Designing a minibinder for a winged helix domain protein

The target is a winged helix DNA-binding domain-containing protein from Peptostreptococcus.

Target sequence: MFDKNFDELITEKLTILYTLNKIKKDMTDAQLANVILSTEILDYFTLMSLLQNMIETKIVTTYKKNGTILYSITQNGLEVLTSFIDRIPDYFIKKIDKYIDENYDEIFTERIMFKADYDKNYDFNYTVVASVTKGSSEIFKTSFLVENEDDAKRISSKWVKSGNEEYLKILNIFGLI

Starting binder sequence: NSDRKYLLVLKEFTMEDGSTSIYSVLYDKDGNPFGASAFVDPNGDGKDIKMLAYLDASELDPNDDPFEVIYEAAKKNQ

Every structure and every effect on binding described here is a computed prediction, not a measurement.

1. Does the binder mutation E12Y affect binding to the target? It seems to: predicted binding weakens sharply. Binder E12, on the first strand, forms a salt bridge with target K64, and with tyrosine there the binder cannot be placed reliably. A neutral ring probably cannot replace the charge pairing. The starting design remains the template, the best design so far and the basis for the next step.

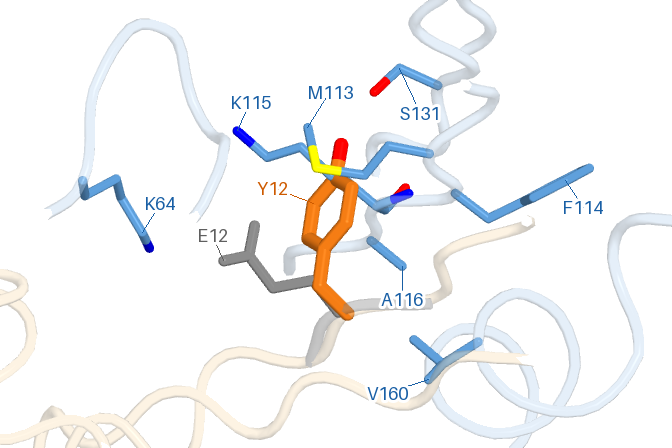
E12Y is laid onto the template's pose near target K64 and K115, with the old side chain gray, the new one orange and target residues blue. These views use one predicted model apiece and draw its polar contacts as dashes; the discussion ignores those that don't recur across predictions.

2. Is L8S/F34V/D65Y likely to improve, impair or maintain binding? It is predicted to improve it greatly. Binder L8 rested against target A30 and binder F34 against target L37, while their smaller replacements only graze the target. Position 65 makes no lasting contact either way. The binder shifts, so that its S24 hydrogen-bonds to target D29, and its G46 replaces its D45 in pairing with the backbone of target K64. Less bulk may let the sheet settle better, though no single mutation can be credited. All three enter the template.

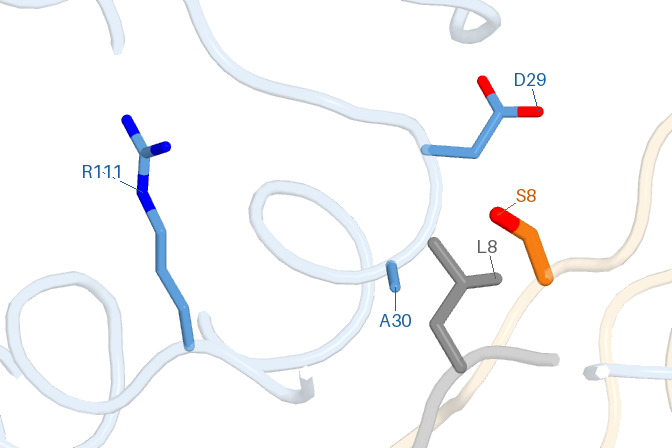
L8S is shown with target D29, A30 and R111.

3. What does R4L/E12L do to the strength of the complex? It weakens it severely in the prediction. Binder R4 and E12 formed salt bridges with target E40 and K64, respectively. Leucine can supply neither, and no dependable arrangement of the complex emerges. This agrees with step 1 on the value of E12, although the two losses are not separated here.

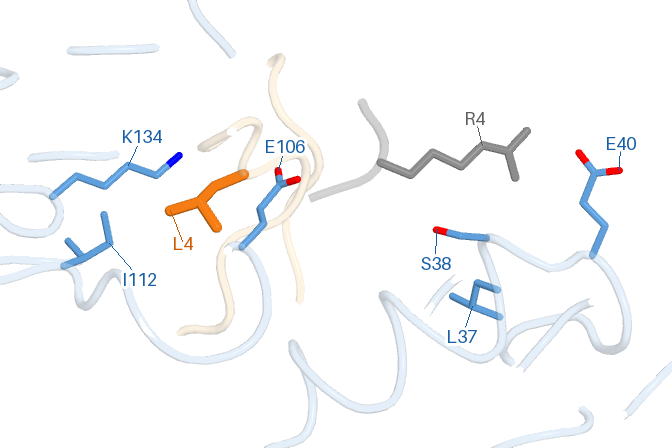
R4L is laid onto the template's pose near target L37, S38 and E40.

4. Does T20I change how the binder holds the target? Apparently so: modelled binding weakens. Binder T20, on the second strand, had no stable contact, and isoleucine only brushes target K64. The binder moves, bringing its V9 against target K115 and its K11 into a salt bridge with target D117. These gains do not explain the decline, and the template stays as it is.

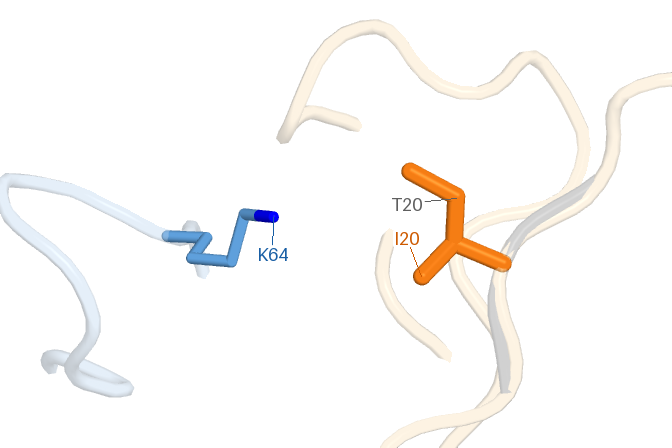
T20I is shown beside target K64.

5. Should R4P improve, impair or maintain binding? It is expected to improve it. This binder loop position gives up its salt bridge with target E40 and instead lies against target S136. The salt bridge is evidently dispensable, and proline may help by restricting the loop to a shape that suits the surface. R4P is carried forward.

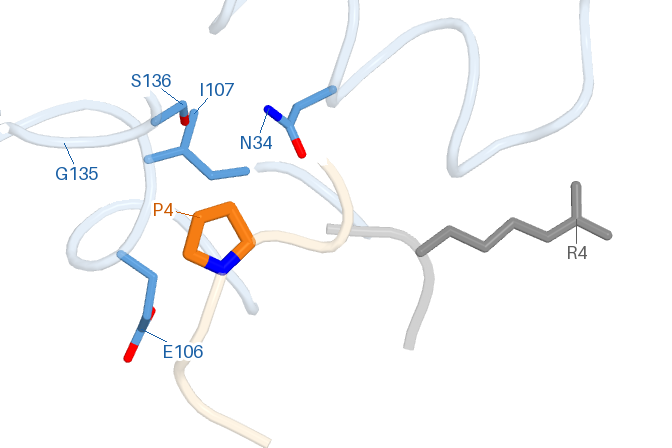
R4P is shown with target E106, G135 and S136.

6. What does S24K/F39W/G46Y do to the complex? It greatly reduces its predicted strength. In the template, binder S24 hydrogen-bonds to target D29, binder F39 leans on target I69, and binder G46 pairs with the backbone of target K64. The variant has no trustworthy placement. Each mutation adds bulk at a contact, so crowding is plausible, as is the loss of glycine's backbone freedom. None is kept.

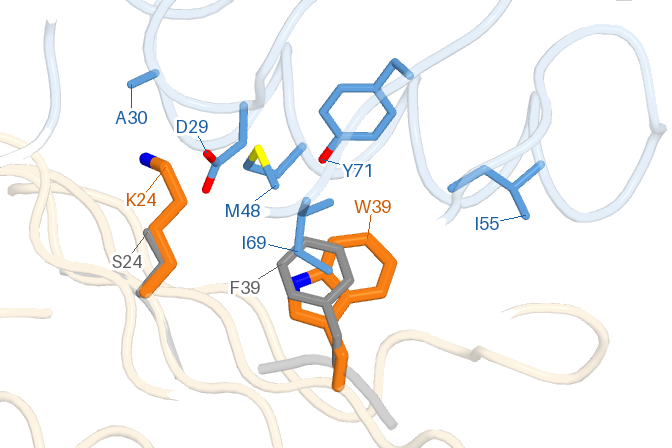
F39W and S24K are laid onto the template's pose near target D29, I55, I69 and Y71.

7. Does Y54Q affect binding? It seems to: computed binding falls steeply. Binder Y54, on the fourth strand, covers target F45, M48, S49 and Q52 and hydrogen-bonds to the last of these. Glutamine still touches target F45 and M48 and hydrogen-bonds to S49 and Q52. Since polar bonding survives, the broad aromatic face is probably what this helical patch favors. The template keeps Y54.

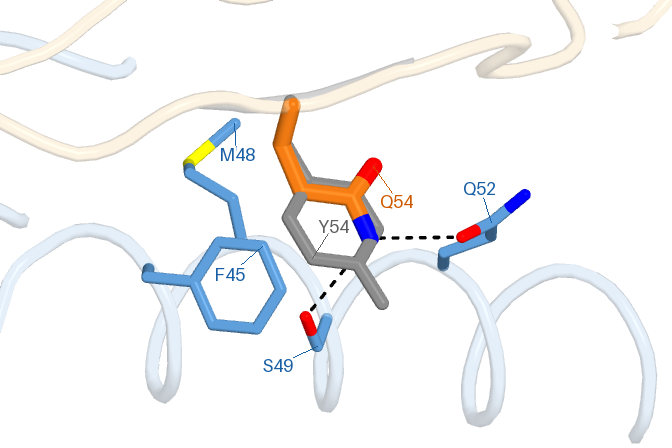
Y54Q is shown with target F45, M48, S49 and Q52.

8. Will I49R/M51N/L52T improve, impair or maintain binding? The prediction is a large impairment. Binder I49 lay along target T62, Y63, K64 and I69; arginine keeps I69 and reaches target D29 and Y71. Asparagine at binder position 51 retains target Q52 but loses methionine's contacts with target M48 and L51, and binder position 52 loses its faint touch on Q52. The new salt bridge to D29 seems poor compensation for the lost nonpolar packing. The template is unchanged.

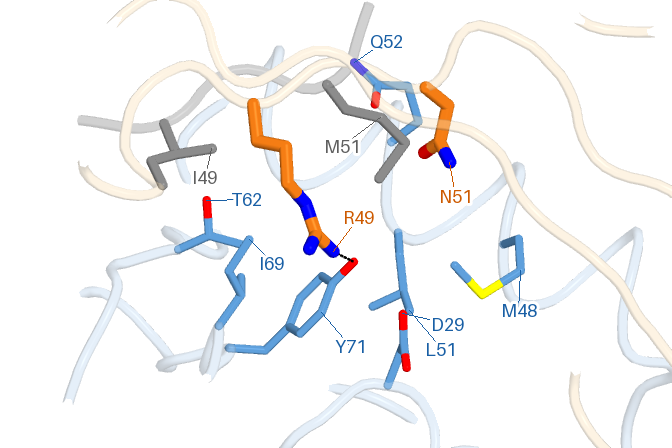
I49R and M51N are shown with target D29, M48, L51, Q52 and Y71.

9. What does L7H/T20I do to the strength of the complex? It strengthens the modelled complex. Binder L7 touched target T133, S136, S137 and E138, whereas histidine keeps only S136. Binder position 20 has no persistent contact before or after, so the contacts leave the gain unexplained. T20I alone was unfavorable on an earlier template, but L7H has no separate test. Both join the template.

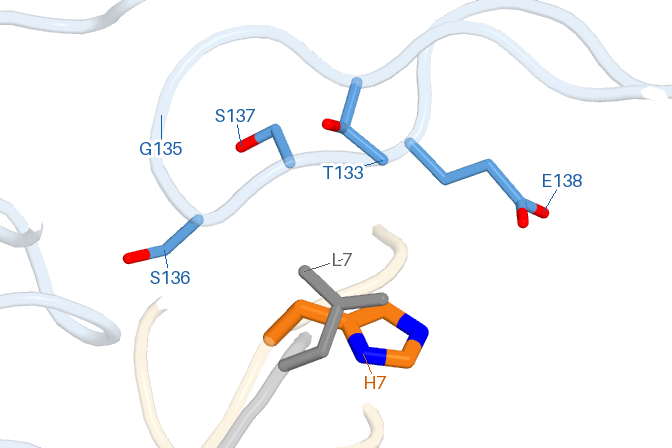
L7H is shown with target T133, S136, S137 and E138.

10. Does K5R alter binding? It doesn't appear to: predicted binding is about the same. The backbone of binder K5 hydrogen-bonded to target N34. Arginine instead engages target Y99 and forms a salt bridge with target E106, while binder Y6 also loses its backbone bond to N34. The gains and losses may cancel, and the template retains K5.

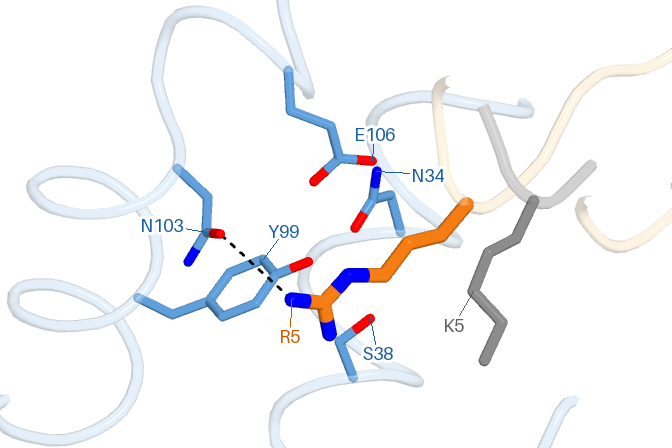
K5R is shown with target N34, Y99 and E106.

11. Is I22E/Y54N likely to improve, impair or maintain binding? It is predicted to impair it badly. Binder position 22 trades nonpolar contact with target I69 for a salt bridge with target K64. Asparagine at binder position 54 hydrogen-bonds to target S49 and the backbone of F45, but no longer covers M48 or Q52, and the binder shifts. Polar contacts again seem a weak substitute for packing. Neither mutation is kept.

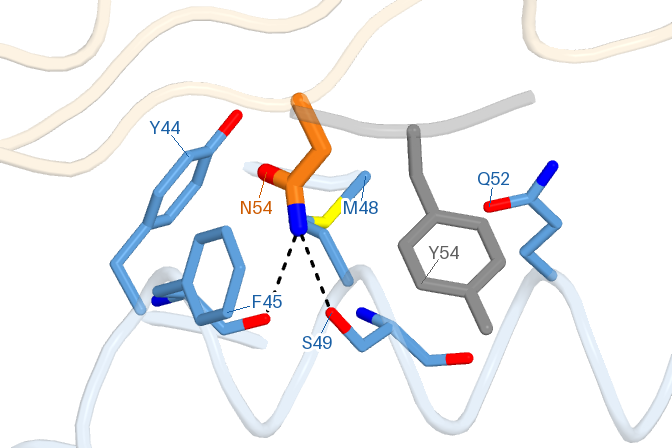
Y54N is shown with target F45, M48, S49 and Q52.

12. What does Y6N/Y54S do to the complex? It makes it far weaker in the computation. Asparagine at binder position 6 adds a side-chain hydrogen bond to target N34 but loses tyrosine's contact with target L37. Serine at binder position 54 touches only target M48. Both mutations remove a ring from a helical surface of the target, so either may contribute. The template keeps both tyrosines.

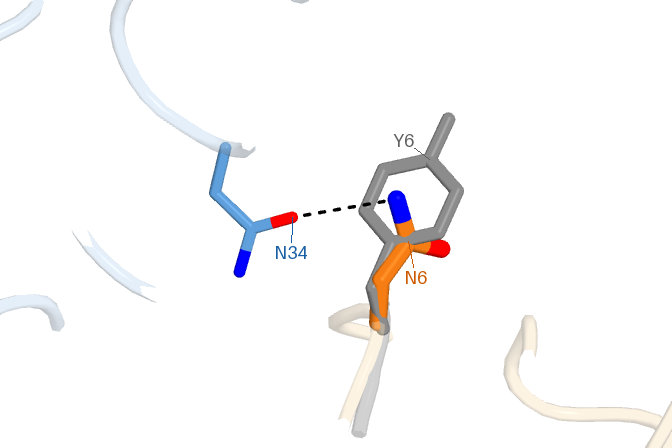
Y6N is shown beside target N34.

13. Does K5R/D56A affect binding? It seems to: expected binding drops sharply. Binder K5 bonded through its backbone to target N34, and binder D56 sat against target F45; the variant finds no convincing position on the target. Because K5R alone changed little on this same template, suspicion falls on D56A or on the combination. Alanine may be too small or too nonpolar for that site. The template stands.

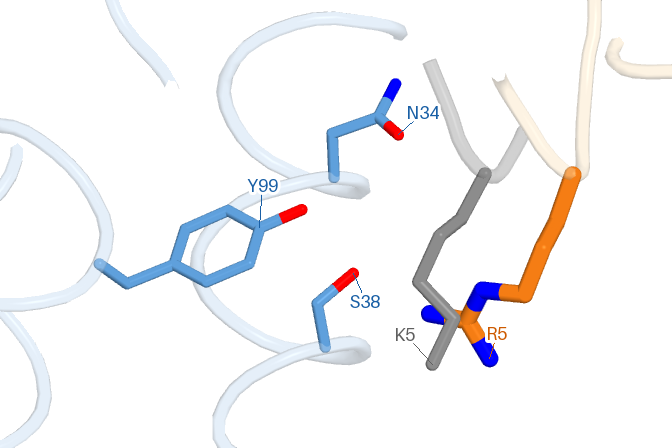
K5R is laid onto the template's pose near target N34, S38 and Y99.

14. Should F39W/D48L improve, impair or maintain binding? It is expected to maintain it. Tryptophan at binder position 39 keeps phenylalanine's contacts with target T62 and I69 and adds I55 and Y71. Binder L48 pairs backbones with target T62, which aspartate only skimmed. However, binder K5 and Y6 lose their bonds to target N34, and binder I22 leaves target I69. The larger ring seems to fit without a net benefit, and the pair is not adopted.

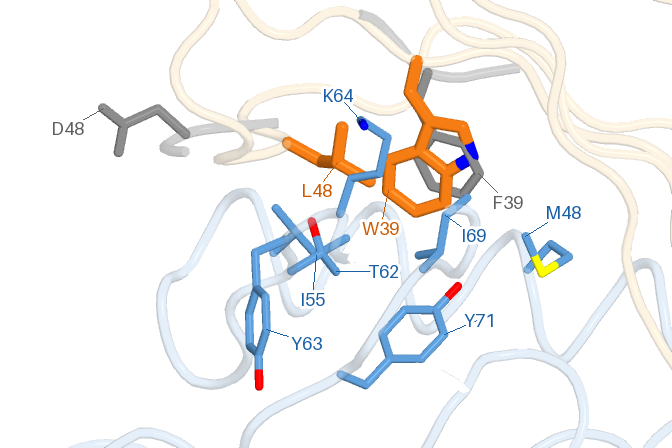
F39W/D48L is shown with target I55, T62, I69 and Y71.

15. What does Y54R do to the strength of the complex? It lowers the predicted strength. Arginine still lies across target F45, M48 and S49 and hydrogen-bonds to S49, but loses Q52. Binder E12 and I49 also stop packing against target K64. Arginine's long chain and flat tip may partly imitate tyrosine, which would fit a milder loss than glutamine caused. Y54 stays.

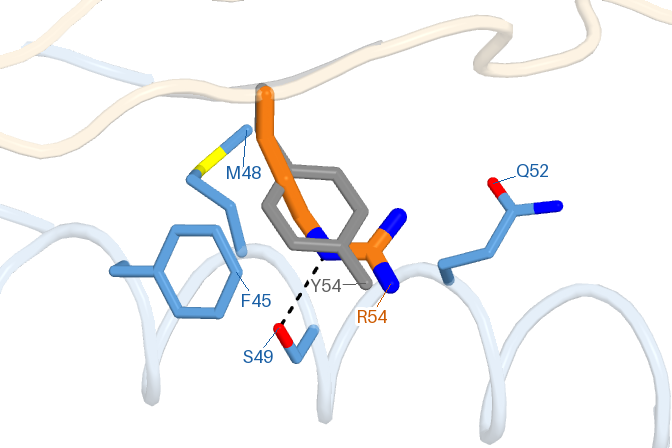
Y54R is shown with target F45, M48, S49 and Q52.

16. Does P4R/H7I/D56T change binding? Apparently so: modelled binding is much weaker. Binder P4, which in this template rests on target E106, gives way to an arginine whose backbone bonds to target S38. Binder position 7 leaves target S136 and scarcely reaches A30, while threonine at binder position 56 keeps target F45. The binder moves, and its K5 loses the bond to target N34. Disturbing the N-terminal segment may be costly, but D56T could also contribute. The template is unchanged.

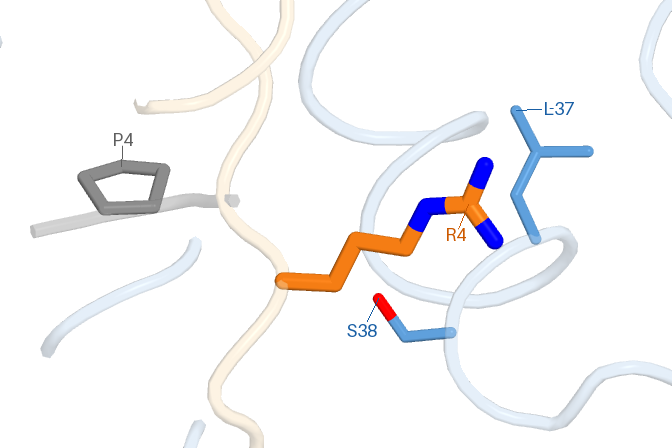
P4R is shown with target L37 and S38.

17. Will L26Y/Y54K improve, impair or maintain binding? It is predicted to impair it severely. Binder L26 nestled against target A33 and Y44, and binder Y54 covered the patch around target F45 and M48. With both replaced, the binder's placement becomes uncertain. Tyrosine may crowd the first site and lysine may cover the second poorly, but their effects cannot be separated. Neither is carried forward.

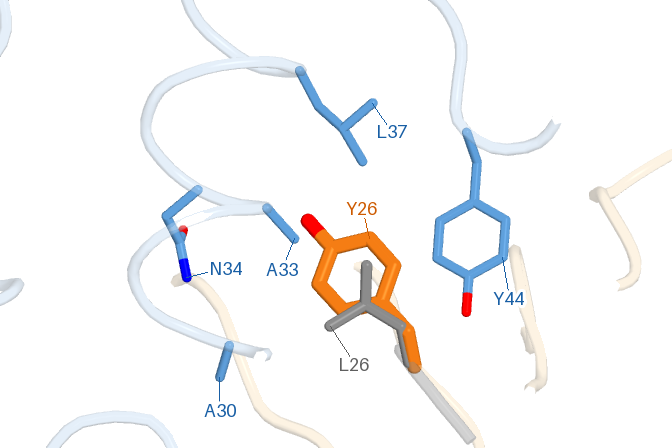
L26Y is laid onto the template's pose near target A30, A33, L37 and Y44.

The best design of the series is the template from step 9. It carries R4P/L7H/L8S/T20I/F34V/D65Y and is predicted to bind far better than the start, with a confidently modelled interface.

Final binder sequence: NSDPKYHSVLKEFTMEDGSISIYSVLYDKDGNPVGASAFVDPNGDGKDIKMLAYLDASELDPNDYPFEVIYEAAKKNQ

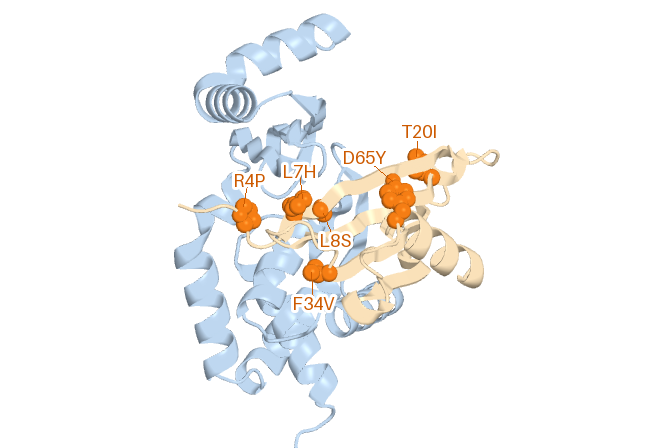
The final complex is shown with the target pale blue, the binder pale orange and the side chains that differ from the start as orange spheres.

The predictions favor a binder that lays large, mostly nonpolar side chains on the target's helices. The clearest case is tyrosine at binder position 54, over target F45, M48, S49 and Q52, since every variant that replaces it fares worse. Combined mutations give less direct support to binder M51 against target M48 and L51, binder Y6 against target N34 and L37, and binder L26 against target A33 and Y44. Aspartate appears preferable at binder position 56, beside target F45.

Along the target's strands, the predictions favor glutamate at binder position 12 to pair with target K64, and hydrophobic side chains at binder positions 22, 39 and 49 around target T62 to I69, with apparent room for tryptophan at 39. The preferred designs have small residues at binder positions 8, 24, 34 and 46, proline at 4 and histidine at 7, although only the proline is tested alone. The changes to avoid are removing the charge of binder E12, enlarging several close contacts at once, and giving up aromatic or aliphatic packing for new hydrogen bonds or salt bridges.